# Reading mutations in a nanobody designed against a YchJ-like protein

The target is a bacterial YchJ-like middle NTF2-like domain-containing protein: MTKEKLCPCGSKLKYDNCCQIFIDRIKLPKTPEQLMRSRYTAYSMANIDYIQETMCGDALQDFDALDARNWAQSVKWLKLEVVRSNMSTEYTGIVEFIAYYRYHNKKHRLHEVSQFELIDQRWYYTGQLNL

The starting binder is a nanobody of 123 residues: QLQLQESGPGLVKPSETLSLTCTVSGGPILGEGVFWGWIRQPPGKGLEWIGHIDHEEDTYYNPSLENRVTISVDTSKNQFSLKLSSVTAADTAVYYCARIEISFAHGGGIEVRGQGTLVTVSS

Backbone model:
Amino acid sequence: MTKEKLCPCGSKLKYDNCCQIFIDRIKLPKTPEQLMRSRYTAYSMANIDYIQETMCGDALQDFDALDARNWAQSVKWLKLEVVRSNMSTEYTGIVEFIAYYRYHNKKHRLHEVSQFELIDQRWYYTGQLNL
Amino acid sequence: QLQLQESGPGLVKPSETLSLTCTVSGGPILGEGVFWGWIRQPPGKGLEWIGHIDHEEDTYYNPSLENRVTISVDTSKNQFSLKLSSVTAADTAVYYCARIEISFAHGGGIEVRGQGTLVTVSS
Repeated sequence: MTKEKLCPCGSKLKYDNCCQIFIDRIKLPKTPEQLMRSRYTAYSMANIDYIQETMCGDALQDFDALDARNWAQSVKWLKLEVVRSNMSTEYTGIVEFIAYYRYHNKKHRLHEVSQFELIDQRWYYTGQLNL
Repeated sequence: QLQLQESGPGLVKPSETLSLTCTVSGGPILGEGVFWGWIRQPPGKGLEWIGHIDHEEDTYYNPSLENRVTISVDTSKNQFSLKLSSVTAADTAVYYCARIEISFAHGGGIEVRGQGTLVTVSS
């Protein structure tokens, strides 16, 4: 990644001053939104280790790293729109987002409300909520 | 709650066409980011993705099978189907229909799967 490249997450910050610091484990995300943006960016780079390391609970129990890598390599993520981000409690939060991707030359979108938990001062993805 | 049910003949002769239908109840076949697909498991082997179809009826097939596979949808019956032509004994497997949703957390994993139906290719 060049220093001039903007972060894929759409923050309008340069990658090396945005998601790279979390993906390279220099710092931990301080909010659910920072974590969600870093997971999007990691997925766009097929960095499945980061995806797996940043989840827990039921979401992790059903996670298949080989399947996740195959999907990540077959999909080109185009754009991320964060709709809202709220703290539900001191230790829980949500992020609602829309992500656009191309799969076999056709554009698709994913609309998700993701739930996050703070465990031992580290944020984890724990699942999605009904829209 | 969403449920999927496979139906079709359990025995198919070599060189003929395997034809299965999946009936979806408890929810419509609509939705961006959702795919409807077929997977199979030959005896003693792992799962193999056959293909899937989106809500606009665009199809995505396993390259090793694409010359023999047709997946289609009938929204009026809330069903989708599989046709696999020119079958051989190698096509003997348990066939599952599935609803597939792409998600960061799940990596495009299967959300809901039918119980599966055994199809034997034999003379």

Numbering runs sequentially along each chain, without an antibody scheme. All structures and effects on binding here are computed predictions, plausible but not measured.

The target site is rich in aromatic rings. Helices supply Tyr40, Tyr43 and Trp71, while strands supply Trp77, Phe97, Tyr101 and Tyr103, along with the charged Lys106, Arg109 and Glu112. Of the binder's three recognition loops, CDR3 meets most of these rings, CDR1 reaches target His108 and Arg109, and CDR2 sets acidic side chains around target Lys106. Each candidate is made from the best design so far and compared with it.

## 1. Positions 35 and 56

The first candidate changes phenylalanine 35 to tryptophan and glutamate 56 to aspartate. Binder Phe35 rests against target Tyr103 and His108, and binder Glu56 forms a salt bridge with target Lys106.

When these mutations are introduced, predicted binding is essentially unchanged, and the starting design stays. Both new residues keep the old partners, probably because one is still aromatic and the other still acidic.

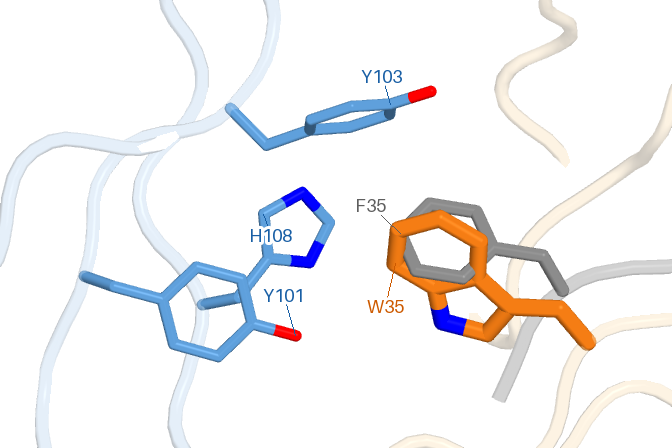
Phenylalanine 35 to tryptophan, with the old side chain gray, the new one orange, and target Tyr101, Tyr103 and His108 blue. In every panel, a dashed line is a polar contact in that particular model; some don't hold up in repeat predictions, and the text doesn't count them.

## 2. Positions 35 and 105

Phenylalanine 35 to histidine alters the ring beside target Tyr103 and His108, while alanine 105 to lysine replaces a methyl group touching target Tyr125.

This variant shows far poorer predicted binding and is dropped. It cannot be placed reliably on the target, so contacts offer no explanation, and neither mutation can be singled out.

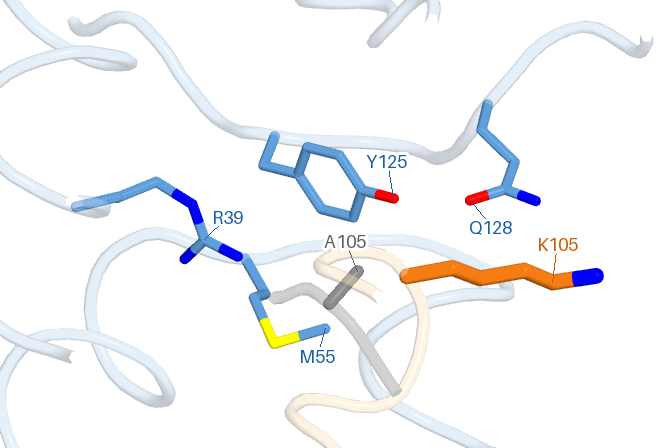
Alanine 105 to lysine, with target Arg39, Met55, Tyr125 and Gln128.

## 3. Position 104

Next comes phenylalanine 104 to histidine. This CDR3 ring sits among target Tyr40, Tyr43, Trp77 and Phe97.

Upon this mutation, the complex is predicted to form less readily, so phenylalanine stays. The new pose is uncertain, but a smaller, polar ring plausibly suits this aromatic pocket less well.

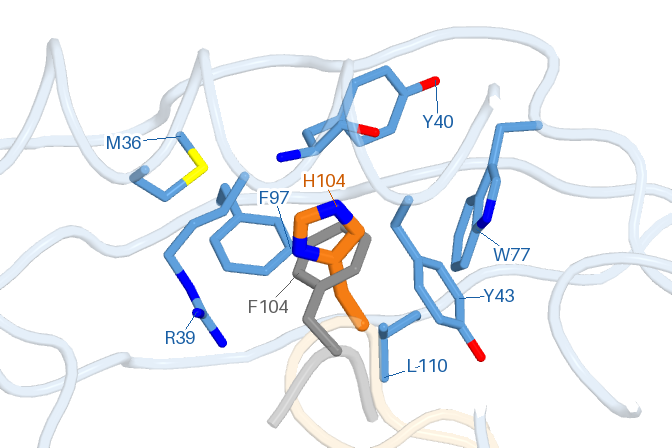
Phenylalanine 104 to histidine, with target Tyr40, Tyr43, Trp77 and Phe97.

## 4. Position 110

Isoleucine 110 to lysine changes a CDR3 residue with no consistent target contact.

The mutation appears to improve predicted binding greatly, giving a new best design so far. The lysine only grazes target Trp71, but the pose shifts: binder Trp49, Tyr60 and Ile100 now meet target His104, Lys106 and Tyr103, respectively. Binder His52 loses its hydrogen bond to target Tyr103, and binder Glu56 its salt bridge. The benefit is probably indirect, arising from how the whole nanobody sits.

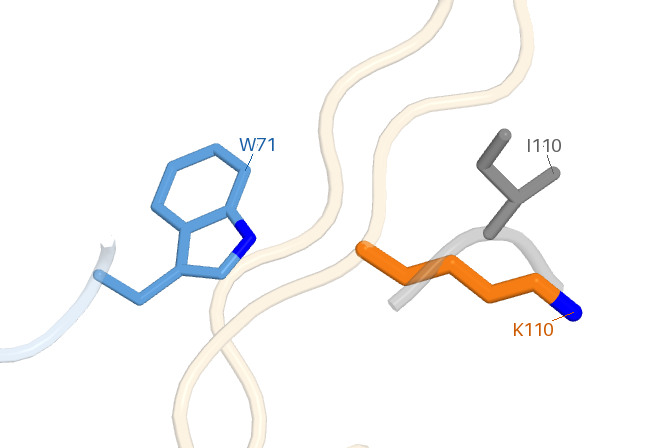
Isoleucine 110 to lysine, with target Trp71.

## 5. Position 102

This candidate changes isoleucine 102 to leucine in CDR3. The isoleucine nestles against target Trp71, Val75, Trp77 and Tyr101.

With leucine, the modelled complex seems far more loosely bound, and the mutation is dropped. Contact with target Val75 disappears, as does the packing gained in candidate 4. The two side chains are equal in size but branch at different carbons, suggesting that shape matters here.

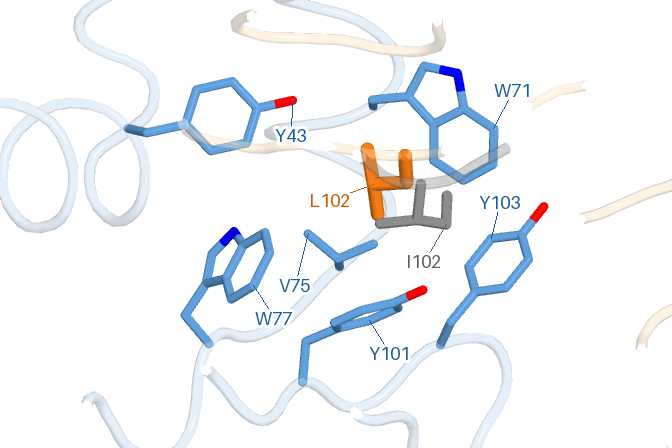
Isoleucine 102 to leucine, with target Trp71, Val75, Trp77 and Tyr101.

## 6. Positions 52 and 110

Histidine 52 to isoleucine comes with lysine 110 to tyrosine. The CDR2 histidine lies against target Tyr103 and His104, and the lysine brushes target Trp71.

When both enter the best design so far, predicted binding improves, and both are carried forward. Each keeps its predecessor's partners, while binder Glu56 regains its salt bridge to target Lys106. A nonpolar side chain may suit the ring of target Tyr103 better, though this candidate alone cannot separate the mutations.

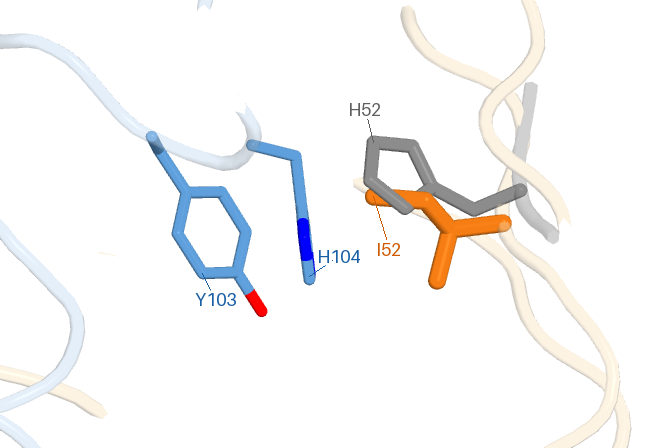
Histidine 52 to isoleucine, with target Tyr103 and His104.

## 7. Position 110

Tyrosine 110 to lysine reverses one of those mutations, at a residue in light contact with target Trp71.

The lysine variant shows about the same predicted binding, so tyrosine stays. Lysine makes the same marginal contact. Since either residue serves, the gain in candidate 6 most likely comes from binder Ile52.

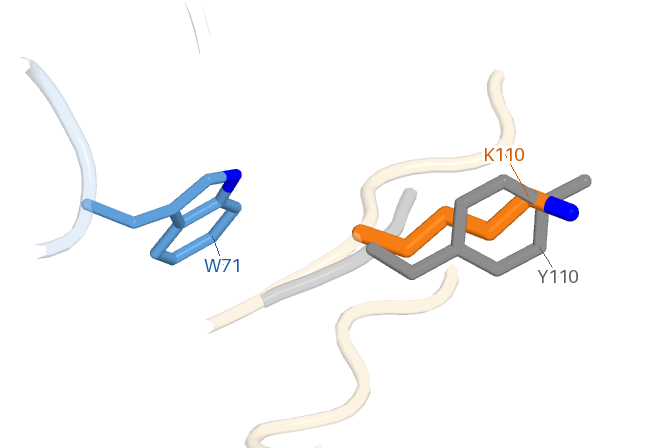
Tyrosine 110 to lysine, with target Trp71.

## 8. Positions 35 and 52

Phenylalanine 35 to tyrosine is paired with isoleucine 52 to leucine. Both old residues touch target Tyr103, the phenylalanine also reaching target His108 and the isoleucine target His104.

Upon these mutations, the complex is expected to form less readily, and neither is kept. The new hydroxyl hydrogen bonds to target Tyr101 and His108, and leucine keeps the same partners, but binder Glu56 loses its salt bridge. Added hydrogen bonds may not repay the cost of stripping water from a hydroxyl, although either mutation could be responsible.

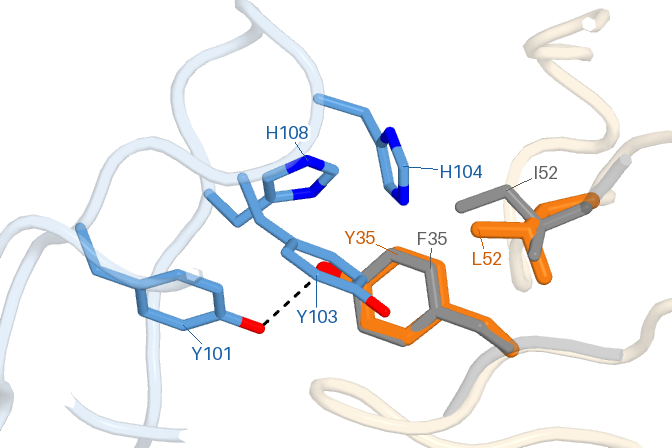
Phenylalanine 35 to tyrosine and isoleucine 52 to leucine, with target Tyr101, Tyr103, His104 and His108.

## 9. Position 105

Alanine 105 to arginine lengthens a CDR3 side chain that now touches target Gln128.

The mutation appears to have little effect on predicted binding, and alanine stays. Arginine touches the same residue and finds no salt bridge, so its charge probably adds little.

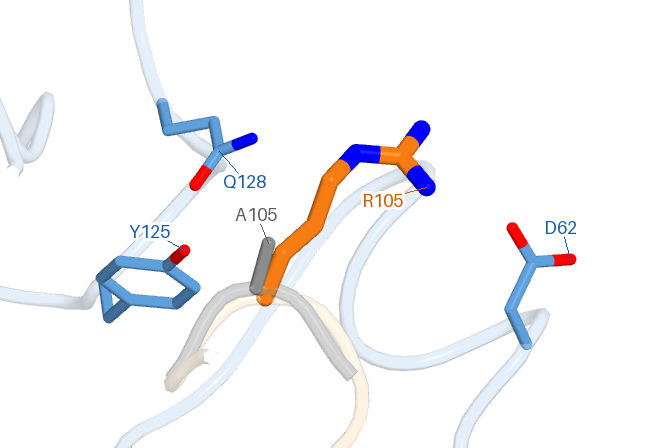
Alanine 105 to arginine, with target Asp62, Tyr125 and Gln128.

## 10. Position 105

Alanine 105 to phenylalanine puts a ring at that same spot beside target Gln128.

With phenylalanine, the modelled complex seems about as tightly bound, so alanine again stays. The ring reaches the target's Asp58, Ala59, Gly127 and Gln128, and the residue's backbone hydrogen bonds to target Tyr125. There seems to be room here, but little reward for filling it.

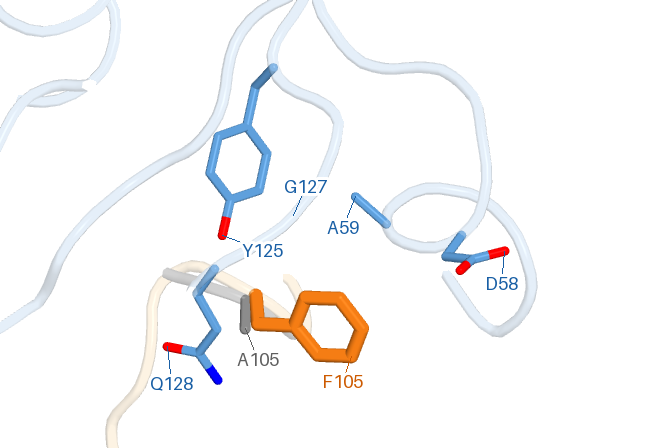
Alanine 105 to phenylalanine, with target Asp58, Ala59, Tyr125, Gly127 and Gln128.

## 11. Position 111

Glutamate 111 to arginine reverses the charge of a CDR3 residue that skims target Trp71.

When it is introduced, predicted binding is greatly weakened, and glutamate is retained. Arginine forms a salt bridge with target Asp62, but binder Ile102 loses target Tyr103, and the backbone of binder Phe104 loses its hydrogen bond to target Glu112. The new pairing may pull the loop out of a better arrangement.

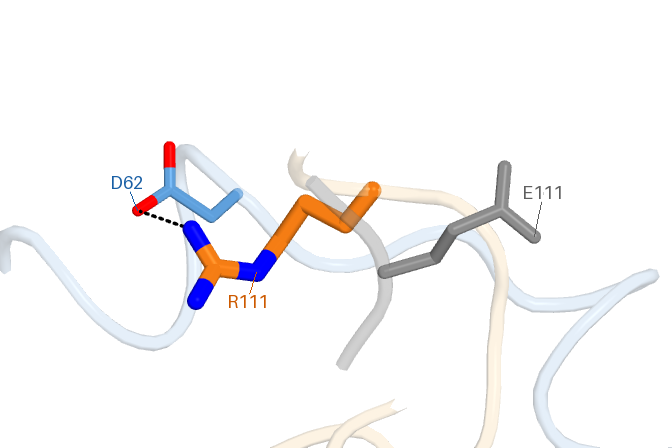
Glutamate 111 to arginine, with target Asp62 and the old binder laid onto the new pose.

## 12. Position 102

Isoleucine 102 to leucine returns in the updated binder, where isoleucine contacts target Trp71, Val75, Trp77, Tyr101 and Tyr103.

The leucine variant shows far poorer predicted binding and is dropped. It misses target Val75 and Tyr103. A similar loss in two backgrounds strengthens the inference that isoleucine's branching fits this surface.

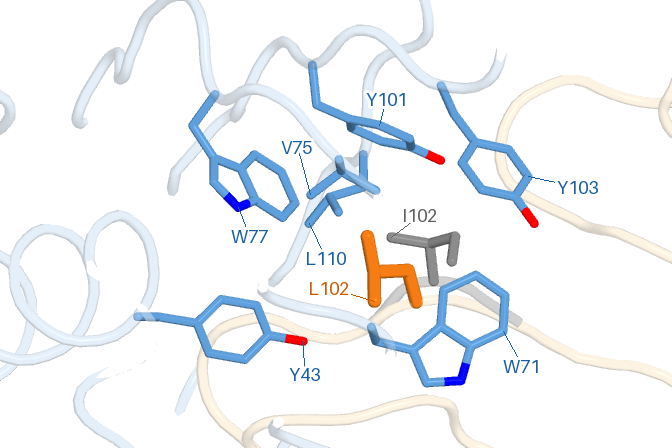
Isoleucine 102 to leucine, with target Trp71, Val75, Trp77, Tyr101 and Tyr103.

## 13. Positions 54 and 108

This candidate combines aspartate 54 to serine with glycine 108 to tyrosine. The aspartate pairs with target Lys106 and touches target His108, while the glycine lightly contacts target Tyr43 and Trp71.

Upon these mutations, the complex is predicted to form less readily, and both are discarded. Tyrosine packs broadly, including against target Tyr43, Trp71 and Trp77. However, serine holds no lasting contact, and binder Glu56 and Asp58 also lose their salt bridges to target Lys106. Lost charge pairing or lost glycine flexibility may outweigh the added packing.

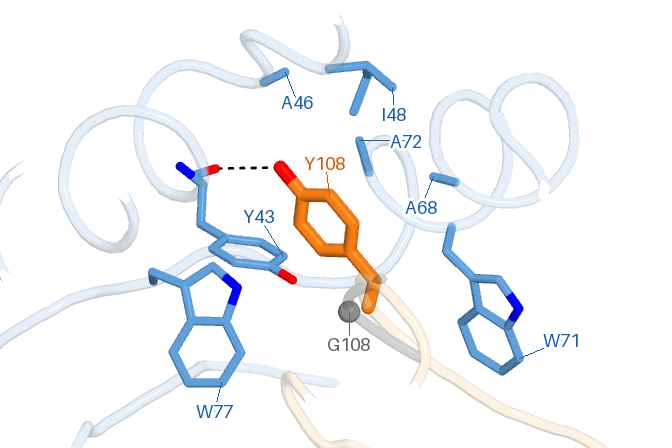
Glycine 108 to tyrosine, with target Tyr43, Ile48, Ala68, Trp71 and Trp77.

## 14. Positions 35 and 58

Phenylalanine 35 to tryptophan now accompanies aspartate 58 to serine. Binder Phe35 lies against target Tyr103 and His108, and binder Asp58 forms a salt bridge with target Lys106.

The pair appears to impair predicted binding severely and is not kept. Tryptophan retains the ring's partners, while serine offers the lysine only a hydrogen bond. Because tryptophan is tolerated in candidate 1, the lost charge is the likelier cause, though the backgrounds differ.

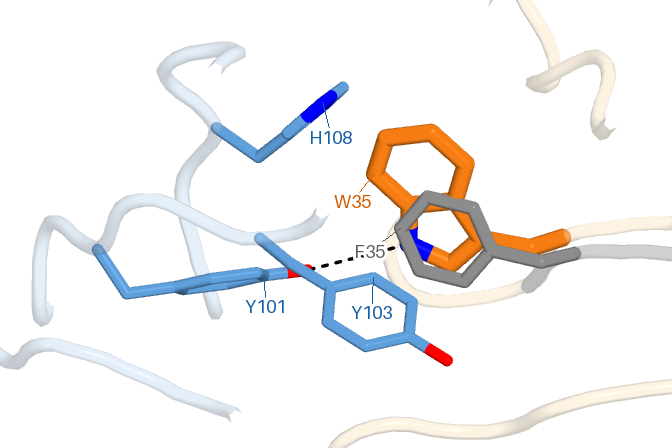
Phenylalanine 35 to tryptophan, with target Tyr101, Tyr103 and His108.

## 15. Position 60

Tyrosine 60 to aspartate replaces a CDR2 ring that leans on target His104.

With aspartate, the modelled complex seems more tightly bound, and this becomes the best design so far. Binder Asp60 hydrogen bonds to the backbone of target Asn105 and Lys106 and to that asparagine's side chain. The backbones of binder Thr59 and Tyr61 join in, although binder Asp54 loses its salt bridge. A short hydrogen bond acceptor probably lets the two chains draw closer here.

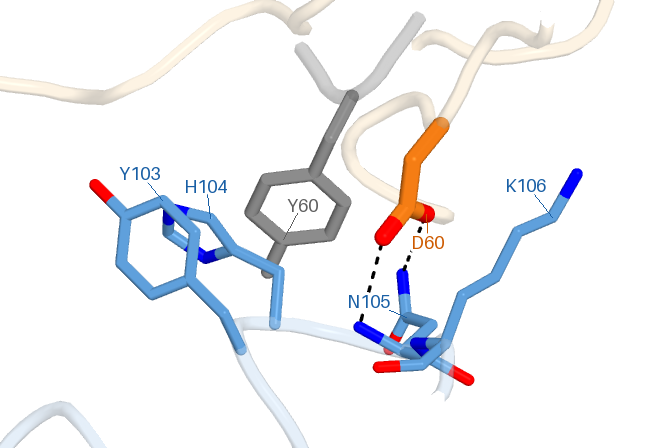
Tyrosine 60 to aspartate, with target Tyr103, His104, Asn105 and Lys106.

## 16. Positions 54 and 59

Aspartate 54 to threonine comes with threonine 59 to glutamate. Binder Asp54 now lacks a stable partner, and binder Thr59 bonds to target Lys106 through its own backbone.

When both are introduced, predicted binding is essentially unchanged, and neither is adopted. Binder Asp58 gains a salt bridge to target Lys106, but position 54 stays unengaged and the backbone bond survives, which probably explains the tolerance.

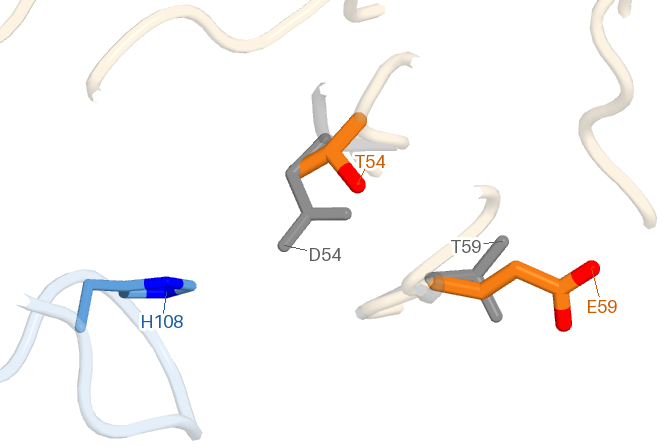
Threonine 59 to glutamate and aspartate 54 to threonine, with target His108.

## 17. Positions 54 and 60

Aspartate 54 to tyrosine changes the unengaged residue, while aspartate 60 to glutamine changes the one bonded to target Asn105 and Lys106.

This variant shows poorer predicted binding and is set aside. Tyrosine scarcely reaches target His108, and glutamine rests on target His104 without the aspartate's hydrogen bonds. Losing that network is a likely cause, though the tyrosine may contribute.

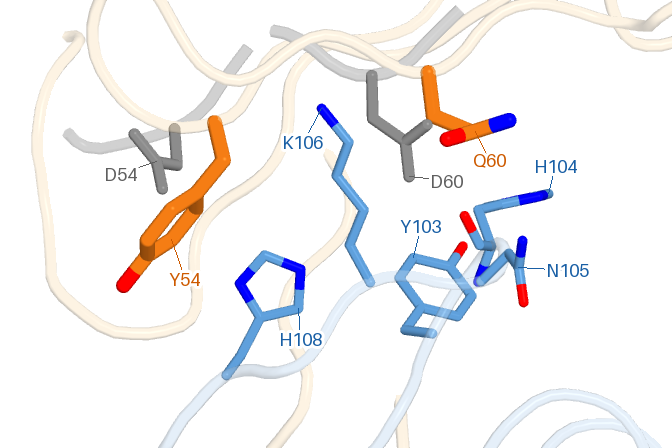
Aspartate 60 to glutamine and aspartate 54 to tyrosine, with target His104, Asn105, Lys106 and His108.

## 18. Positions 35 and 107

Phenylalanine 35 to tyrosine is combined with glycine 107 to tyrosine. The phenylalanine contacts target Tyr101, Tyr103 and His108, and the CDR3 glycine grazes target Tyr43, Phe63, Ala68 and Trp71.

Upon these mutations, the complex is predicted to form far less readily, and both are dropped. Binder Tyr35 again hydrogen bonds to target Tyr101 and His108, while binder Tyr107 lies against target Met55, Phe63 and Ala68. These added contacts do not explain the loss; loop strain or hydroxyl burial might.

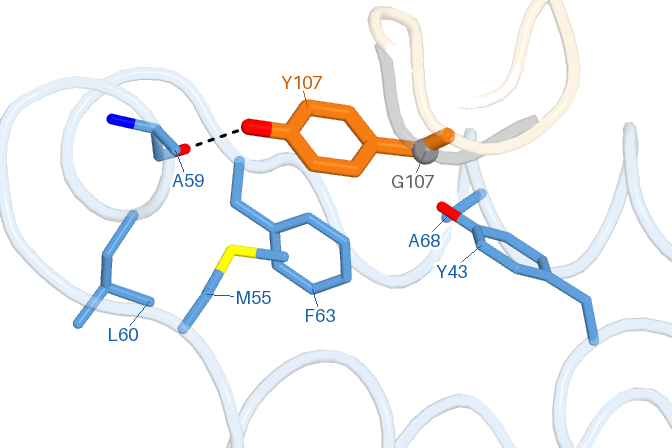
Glycine 107 to tyrosine, with target Met55, Ala59, Phe63 and Ala68.

## What this target wants from a binder

The best design overall is candidate 15: QLQLQESGPGLVKPSETLSLTCTVSGGPILGEGVFWGWIRQPPGKGLEWIGIIDHEEDTDYNPSLENRVTISVDTSKNQFSLKLSSVTAADTAVYYCARIEISFAHGGGYEVRGQGTLVTVSS

It carries histidine 52 to isoleucine, tyrosine 60 to aspartate and isoleucine 110 to tyrosine. Its predicted binding is far better than the starting design's, and its interface is confidently modelled.

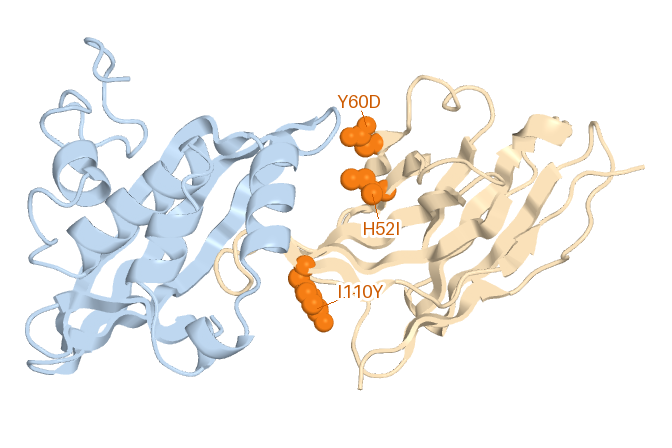
The whole final complex, with the target pale blue, the binder pale orange and the side chains that differ from the start as orange spheres.

The predictions favor a closely fitted hydrophobic core. Binder Phe104 fills the pocket of target Tyr40, Tyr43, Trp77 and Phe97, and binder Ile102 fits against target Trp71, Val75 and their aromatic neighbors. Around target Tyr103, they favor isoleucine at binder position 52 and phenylalanine at 35, where tryptophan may also serve.

At the polar edge, they favor aspartate at binder position 60, bonded to target Asn105 and Lys106, and probably an acid at binder position 58. Binder Glu32 and Ser103 pair with target Arg109 and Glu112, respectively, but are untested. Binder position 110 does better with lysine or tyrosine than with isoleucine, apparently indirectly, while 105 accepts arginine or phenylalanine without gain.

In the binder, the predictions argue against leucine at 102, histidine at 104 and arginine at 111. Tyrosine at 35, 107 or 108 also warrants caution, though each is seen only alongside another mutation. Extra contacts alone do not ensure better predicted binding, so judge each mutation by what happens across the whole interface.